# Fitting an antibody to SepF

Let's begin with a histidine. It sits on a helix of our target, the archaeal cell division protein SepF, with glutamates and leucines around it and a largely hydrophobic stretch of strands alongside. Our binder is an antibody Fv. Every structure and effect here is computed rather than measured, with outcomes drawn from comparing predicted interfaces.

Here is the target: MVANSPQMRRIPDEQFFDLRNWSADKAEDYGEKASMLVHTMMLSKAEQVNQITTELHDGNIILIDFTPLTSDQETLHKILAELERAVADVDGDLVGVSQKWIVITPKSVRVSRKKLAL

And here is the starting binder: VH: QVQLVQSGAEVKKPGASVKVSCKAFGYTSGVLFMHWVRQAPGQGLEWVGWILPLFGLTNYAQKFQGRVTMTRDTSISTAYMELSRLRSDDTAVYYCARTSYDSLALAIWGQGTMVTVSS VL: DIQMTQSPSSVSASVGDRVTIACRASESISDSLNWYQQRPGKAPQLLIYAADNLESGVPSRFSGSGSGTDFTLTINSLQPEDFATYYCQQDGSTPTTFGGGTKLEIK

Numbering runs sequentially along each chain, with no antibody scheme. Our histidine is target H77, and at the start heavy F33, Y101 and L104 all meet it. Heavy V31 rests farther along the helix, while heavy L54 and F55 reach the strands and nearby loops. We compare each candidate with the parent sequence, meaning the best design so far.

## 1. Heavy L32D

Looking at heavy L32D, the predicted binding verdict is strongly unfavorable. This CDR-H1 leucine only grazes target H77, yet with aspartate the binder has no reliable placement. So slight a contact hardly explains that. Perhaps the leucine supports its own loop, where a charge would be disruptive.

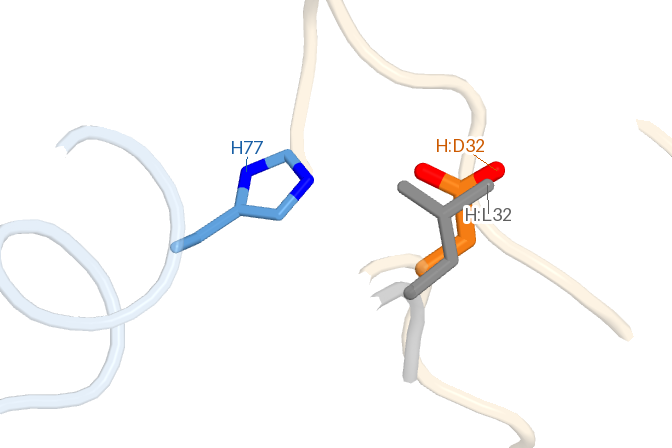
Heavy L32D beside target H77, with the old side chain gray, the new one orange and the target's residues blue. Each close-up shows one of several predicted models, with close polar atoms joined by dashes; the description keeps to bonds found in a majority of the models.

## 2. Heavy L32S

Summary for heavy L32S: a large predicted setback. Serine is uncharged, but once it replaces the leucine near target H77, the pose is again uncertain. Charge alone, then, seems not to be the problem, and I infer that this position needs hydrophobic bulk. We keep the leucine.

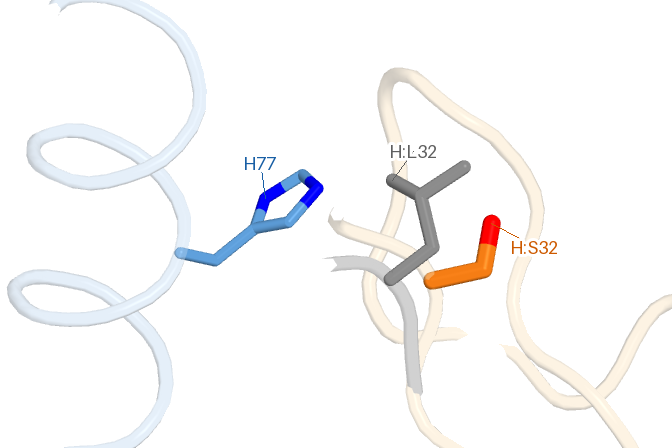
Heavy L32S, shown with target H77.

## 3. Light S32K

If light S32K is introduced, the expected verdict for binding is improvement. The CDR-L1 serine has no consistent partner on the target, whereas lysine forms a salt bridge with target E74. Its length and positive charge probably let it use an acid that serine cannot reach. This candidate becomes the parent sequence.

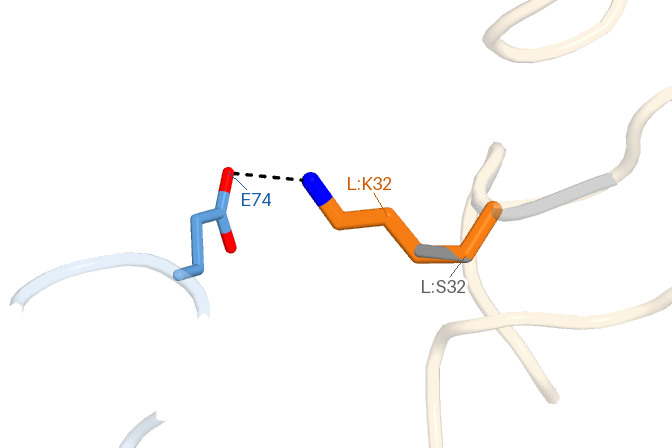
Light S32K and target E74, with the old binder laid onto the new pose.

## 4. Heavy V31M

When heavy V31M is applied, predicted binding weakens. In CDR-H1, valine lies against target L80 and E84. Methionine keeps both and extends to target L94, but an added contact need not mean a better fit. A compact side chain may suit this space more than a long, flexible one. Valine stays.

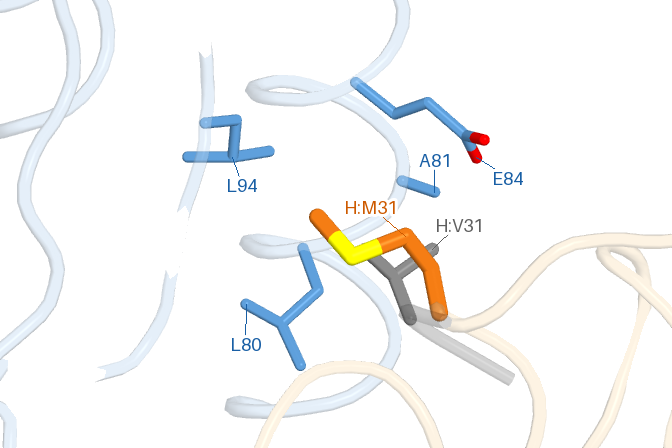
Heavy V31M among target L80, A81, E84 and L94.

## 5. Heavy Y27D and V31Y

Relative to the parent sequence, heavy Y27D with V31Y is predicted to make a far poorer binder. Beforehand, heavy Y27 hydrogen-bonds to target E84, and heavy V31 touches target L80 and E84. Afterward, no trustworthy pose emerges. Aspartate could repel the glutamate, and the new tyrosine could crowd the helix, but this candidate cannot separate the two. Neither swap is kept.

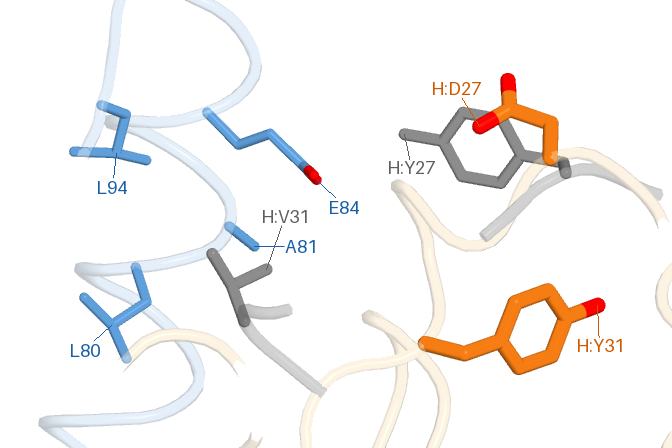
Heavy Y27D and V31Y laid onto the earlier design's pose, near target L80, A81, E84 and L94.

## 6. Heavy L54W

Looking at heavy L54W, the computed verdict is unfavorable. This CDR-H2 position trades packing against target V95 and G96 for a hydrogen bond to the backbone of target L94. Elsewhere, heavy H35 gains a hydrogen bond to target Q73 and heavy W50 meets target L76, while heavy F55 leaves target F66 and picks up target L94. The big ring seems to push its neighbors into a poorer arrangement, so we retain leucine.

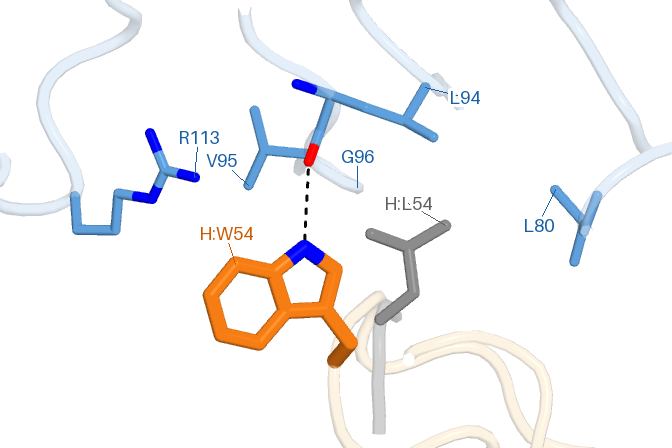
Heavy L54W with target L80, L94, V95, G96 and R113.

## 7. Heavy L52R and L57F

Summary for heavy L52R with L57F: a major setback in predicted binding. Both lie in CDR-H2, where heavy L52 nestles against target L76 and L80, and heavy L57 just brushes target F66, T70 and Q99. The candidate cannot be placed with confidence. I suspect the cost of burying arginine among leucines, although the phenylalanine may contribute. The parent sequence stands.

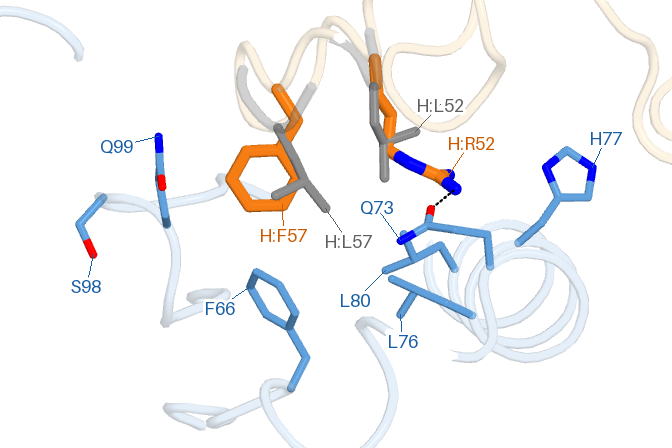
Heavy L52R and L57F amid target residues including F66, L76, L80 and Q99.

## 8. Heavy L57N and S100I

If heavy L57N and S100I are introduced, the modelled verdict is impairment. The leucine has only glancing contacts, while heavy S100, in CDR-H3, makes a backbone hydrogen bond with target H77. A branched isoleucine might distort that loop, but the new pose is too uncertain to read, and we cannot blame either swap alone. Both are dropped.

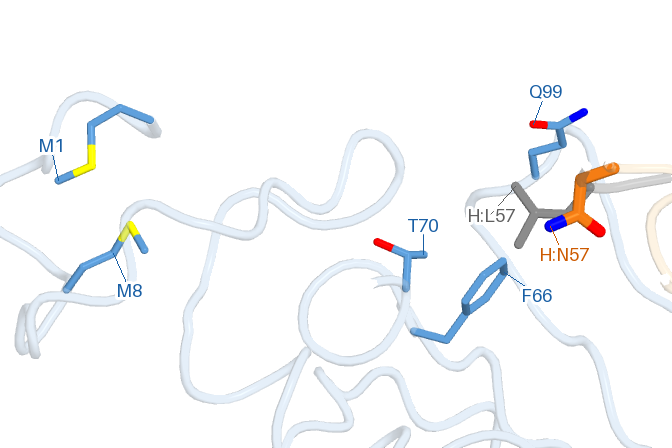
Heavy L57N with target M1, M8, F66, T70 and Q99.

## 9. Light T94H

When light T94H is applied, binding is expected to persist roughly unchanged. The CDR-L3 threonine skims target Q73, and histidine finds no lasting contact. This position apparently contributes little with either residue, and threonine remains.

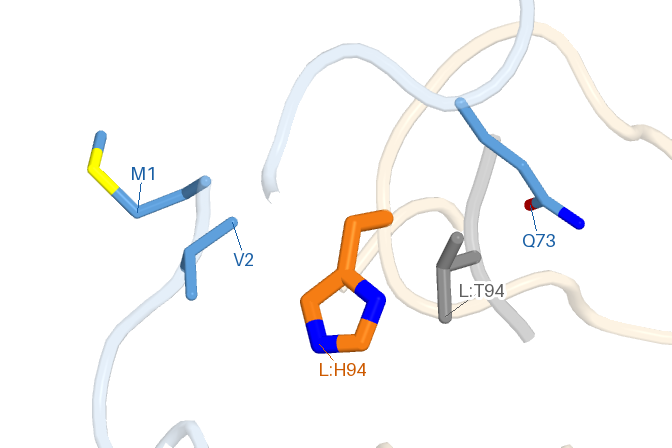
Light T94H with target M1, V2 and Q73.

## 10. Heavy L57T

Relative to the parent sequence, heavy L57T makes a better predicted binder. Where leucine brushes target F66, T70 and Q99, threonine settles against that glutamine, plausibly because a small polar side chain suits this edge.

Other contacts shift too. Heavy L54 gains target I102, heavy F55 gains target K100, and heavy S103 makes a backbone hydrogen bond with target H77. Meanwhile, heavy L52 releases target L76, and heavy F55 releases target L80 and G96. The benefit may partly reflect this reseating. We carry threonine forward.

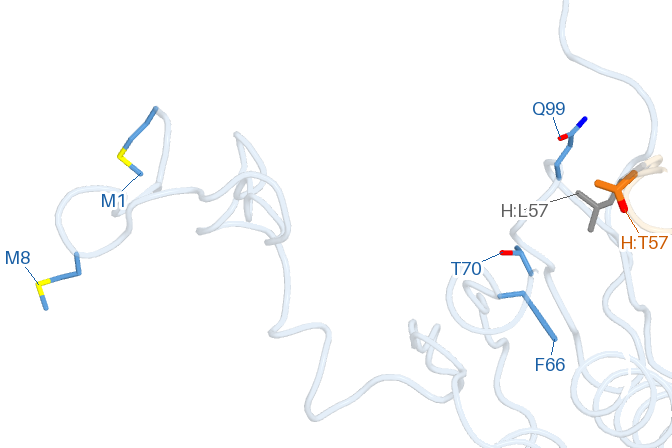
Heavy L57T with target M1, M8, F66, T70 and Q99.

## 11. Heavy L54W and L104S

Looking at heavy L54W with L104S, the predicted verdict is sharply unfavorable. In the parent sequence, heavy L54 touches target L80, L94, G96 and I102, and heavy L104, in CDR-H3, covers target Q73, E74 and H77. The candidate has no dependable pose, and we set it aside. Tryptophan alone does less harm in candidate 6, so uncovering the helix may add to the damage, though the parent sequences differ.

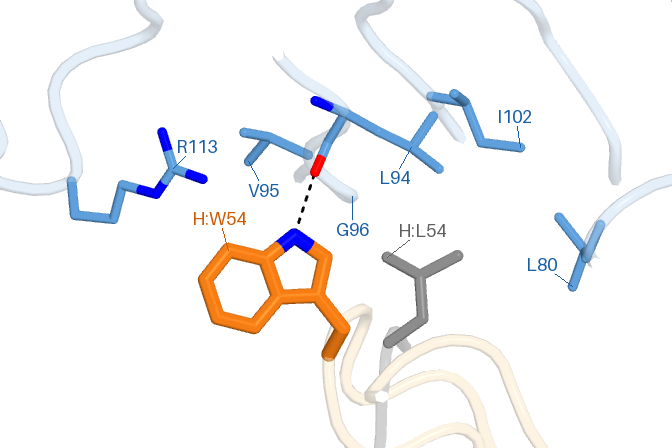
Heavy L54W among target L80, L94, V95, G96, I102 and R113.

## 12. Heavy F55Y

Summary for heavy F55Y: a large computed setback, from a single hydroxyl. The CDR-H2 phenylalanine lies against target F66, Q99, K100 and I102. Tyrosine exchanges target I102 for W101 and hydrogen-bonds to the backbone of target Q99 and K100, while heavy T57 loses its hold on target Q99. Satisfying the hydroxyl may draw the ring out of its hydrophobic seat. We keep phenylalanine.

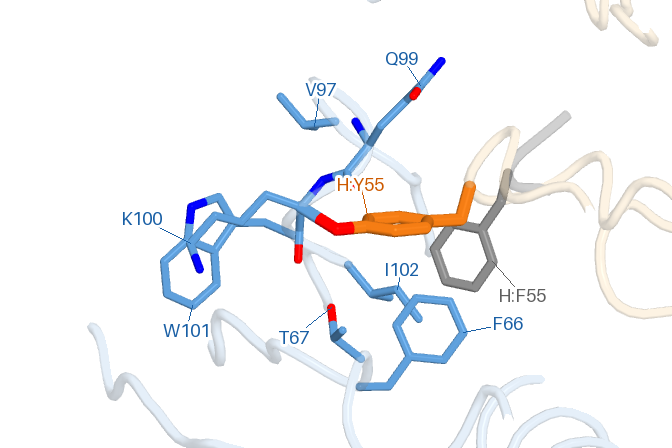
Heavy F55Y amid target residues including F66, Q99, K100, W101 and I102.

## 13. Heavy G30T and F33W

If heavy G30T and F33W are introduced, the predicted verdict is a large improvement. In CDR-H1, the glycine has no stable contact, and threonine only grazes target E84. The phenylalanine meets target Q73 and H77, and tryptophan adds target L76. The backbone hydrogen bond with target H77 passes from heavy S103 to Y101, and heavy L104 lets go of target E74.

The broader ring may cover the helix better, and threonine may stiffen the loop, but neither is tested alone. Both enter the parent sequence.

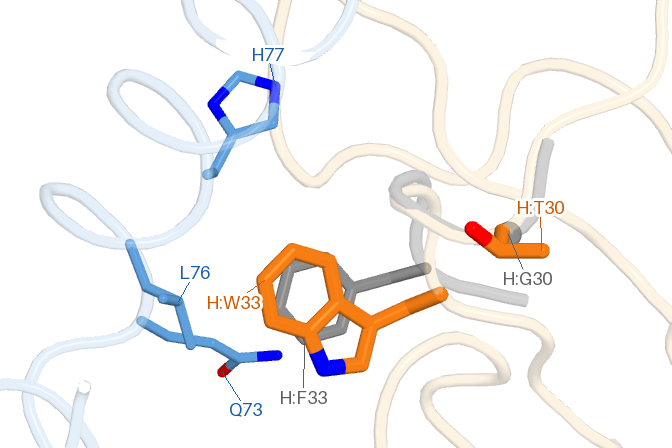
Heavy G30T and F33W with target Q73, L76 and H77.

## 14. Heavy L54V

When heavy L54V is applied, binding is expected to strengthen. Leucine touches target L80, L94, V95, G96 and I102, and valine retains only the isoleucine, so the contacts alone don't explain the gain. Taken with the tryptophan result, it suggests that a smaller side chain sits more comfortably against these strands. Valine goes forward.

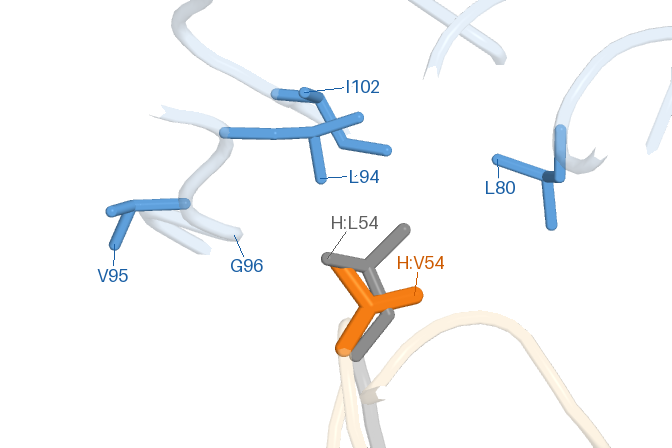
Heavy L54V with target L80, L94, V95, G96 and I102.

## 15. Heavy V31Y

Relative to the parent sequence, heavy V31Y makes a much poorer binder in the prediction. Tyrosine keeps valine's contact with target E84 but gives up target L80, instead lying against target L94 and hydrogen-bonding to its backbone. Heavy S100 also gains a backbone hydrogen bond with target H77. As with methionine, the extra reach doesn't pay, probably because this spot suits something compact. Valine stays.

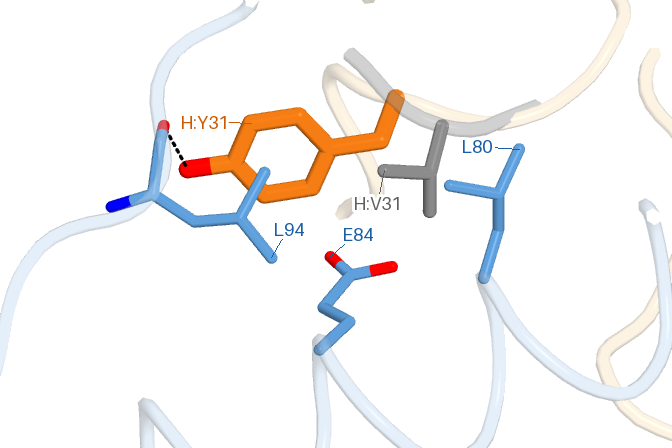
Heavy V31Y with target L80, E84 and L94.

## What SepF wants from a binder

The best design overall is candidate 14, combining light S32K with heavy G30T, F33W, L54V and L57T. It has a confidently modelled interface and is predicted to bind far better than the start.

Here is its sequence: VH: QVQLVQSGAEVKKPGASVKVSCKAFGYTSTVLWMHWVRQAPGQGLEWVGWILPVFGTTNYAQKFQGRVTMTRDTSISTAYMELSRLRSDDTAVYYCARTSYDSLALAIWGQGTMVTVSS VL: DIQMTQSPSSVSASVGDRVTIACRASESISDKLNWYQQRPGKAPQLLIYAADNLESGVPSRFSGSGSGTDFTLTINSLQPEDFATYYCQQDGSTPTTFGGGTKLEIK

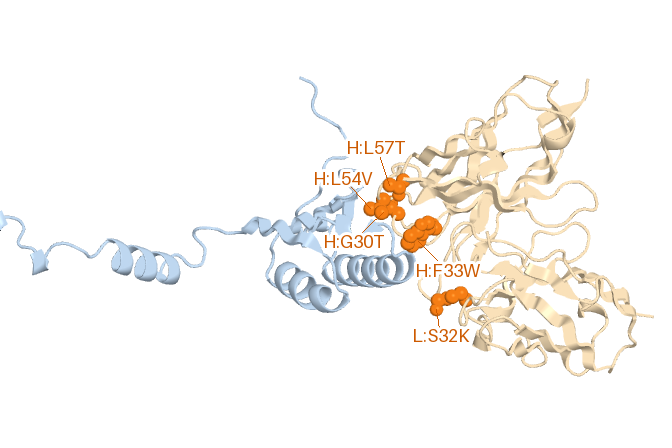
The whole final complex, with the target pale blue, the binder pale orange and the side chains that differ from the start as orange spheres.

Along the helix, the predictions favor broad hydrophobic cover around target Q73 and H77, supplied by heavy W33, W50 and L104. Remember that the evidence for heavy W33 comes paired with heavy T30. The flanking acids take polar partners: light K32 pairs with target E74, and the hydroxyl-bearing heavy Y27, S29 and Y101 hydrogen-bond to target E84. Against target L80, heavy position 31 does best with compact valine.

Toward the strands and loops, the predictions favor a small hydrophobic residue at heavy 54, a plain phenyl ring at heavy 55, and threonine at heavy 57 beside target Q99.

They disfavor extra bulk at heavy 31 or 54, a hydroxyl on the ring at heavy 55, and small polar residues at heavy 32. More tentatively, since the evidence comes from paired swaps, they favor keeping heavy Y27, L52 and L104. Above all, they favor side chains that fit their space, even when a larger one would touch more of the target.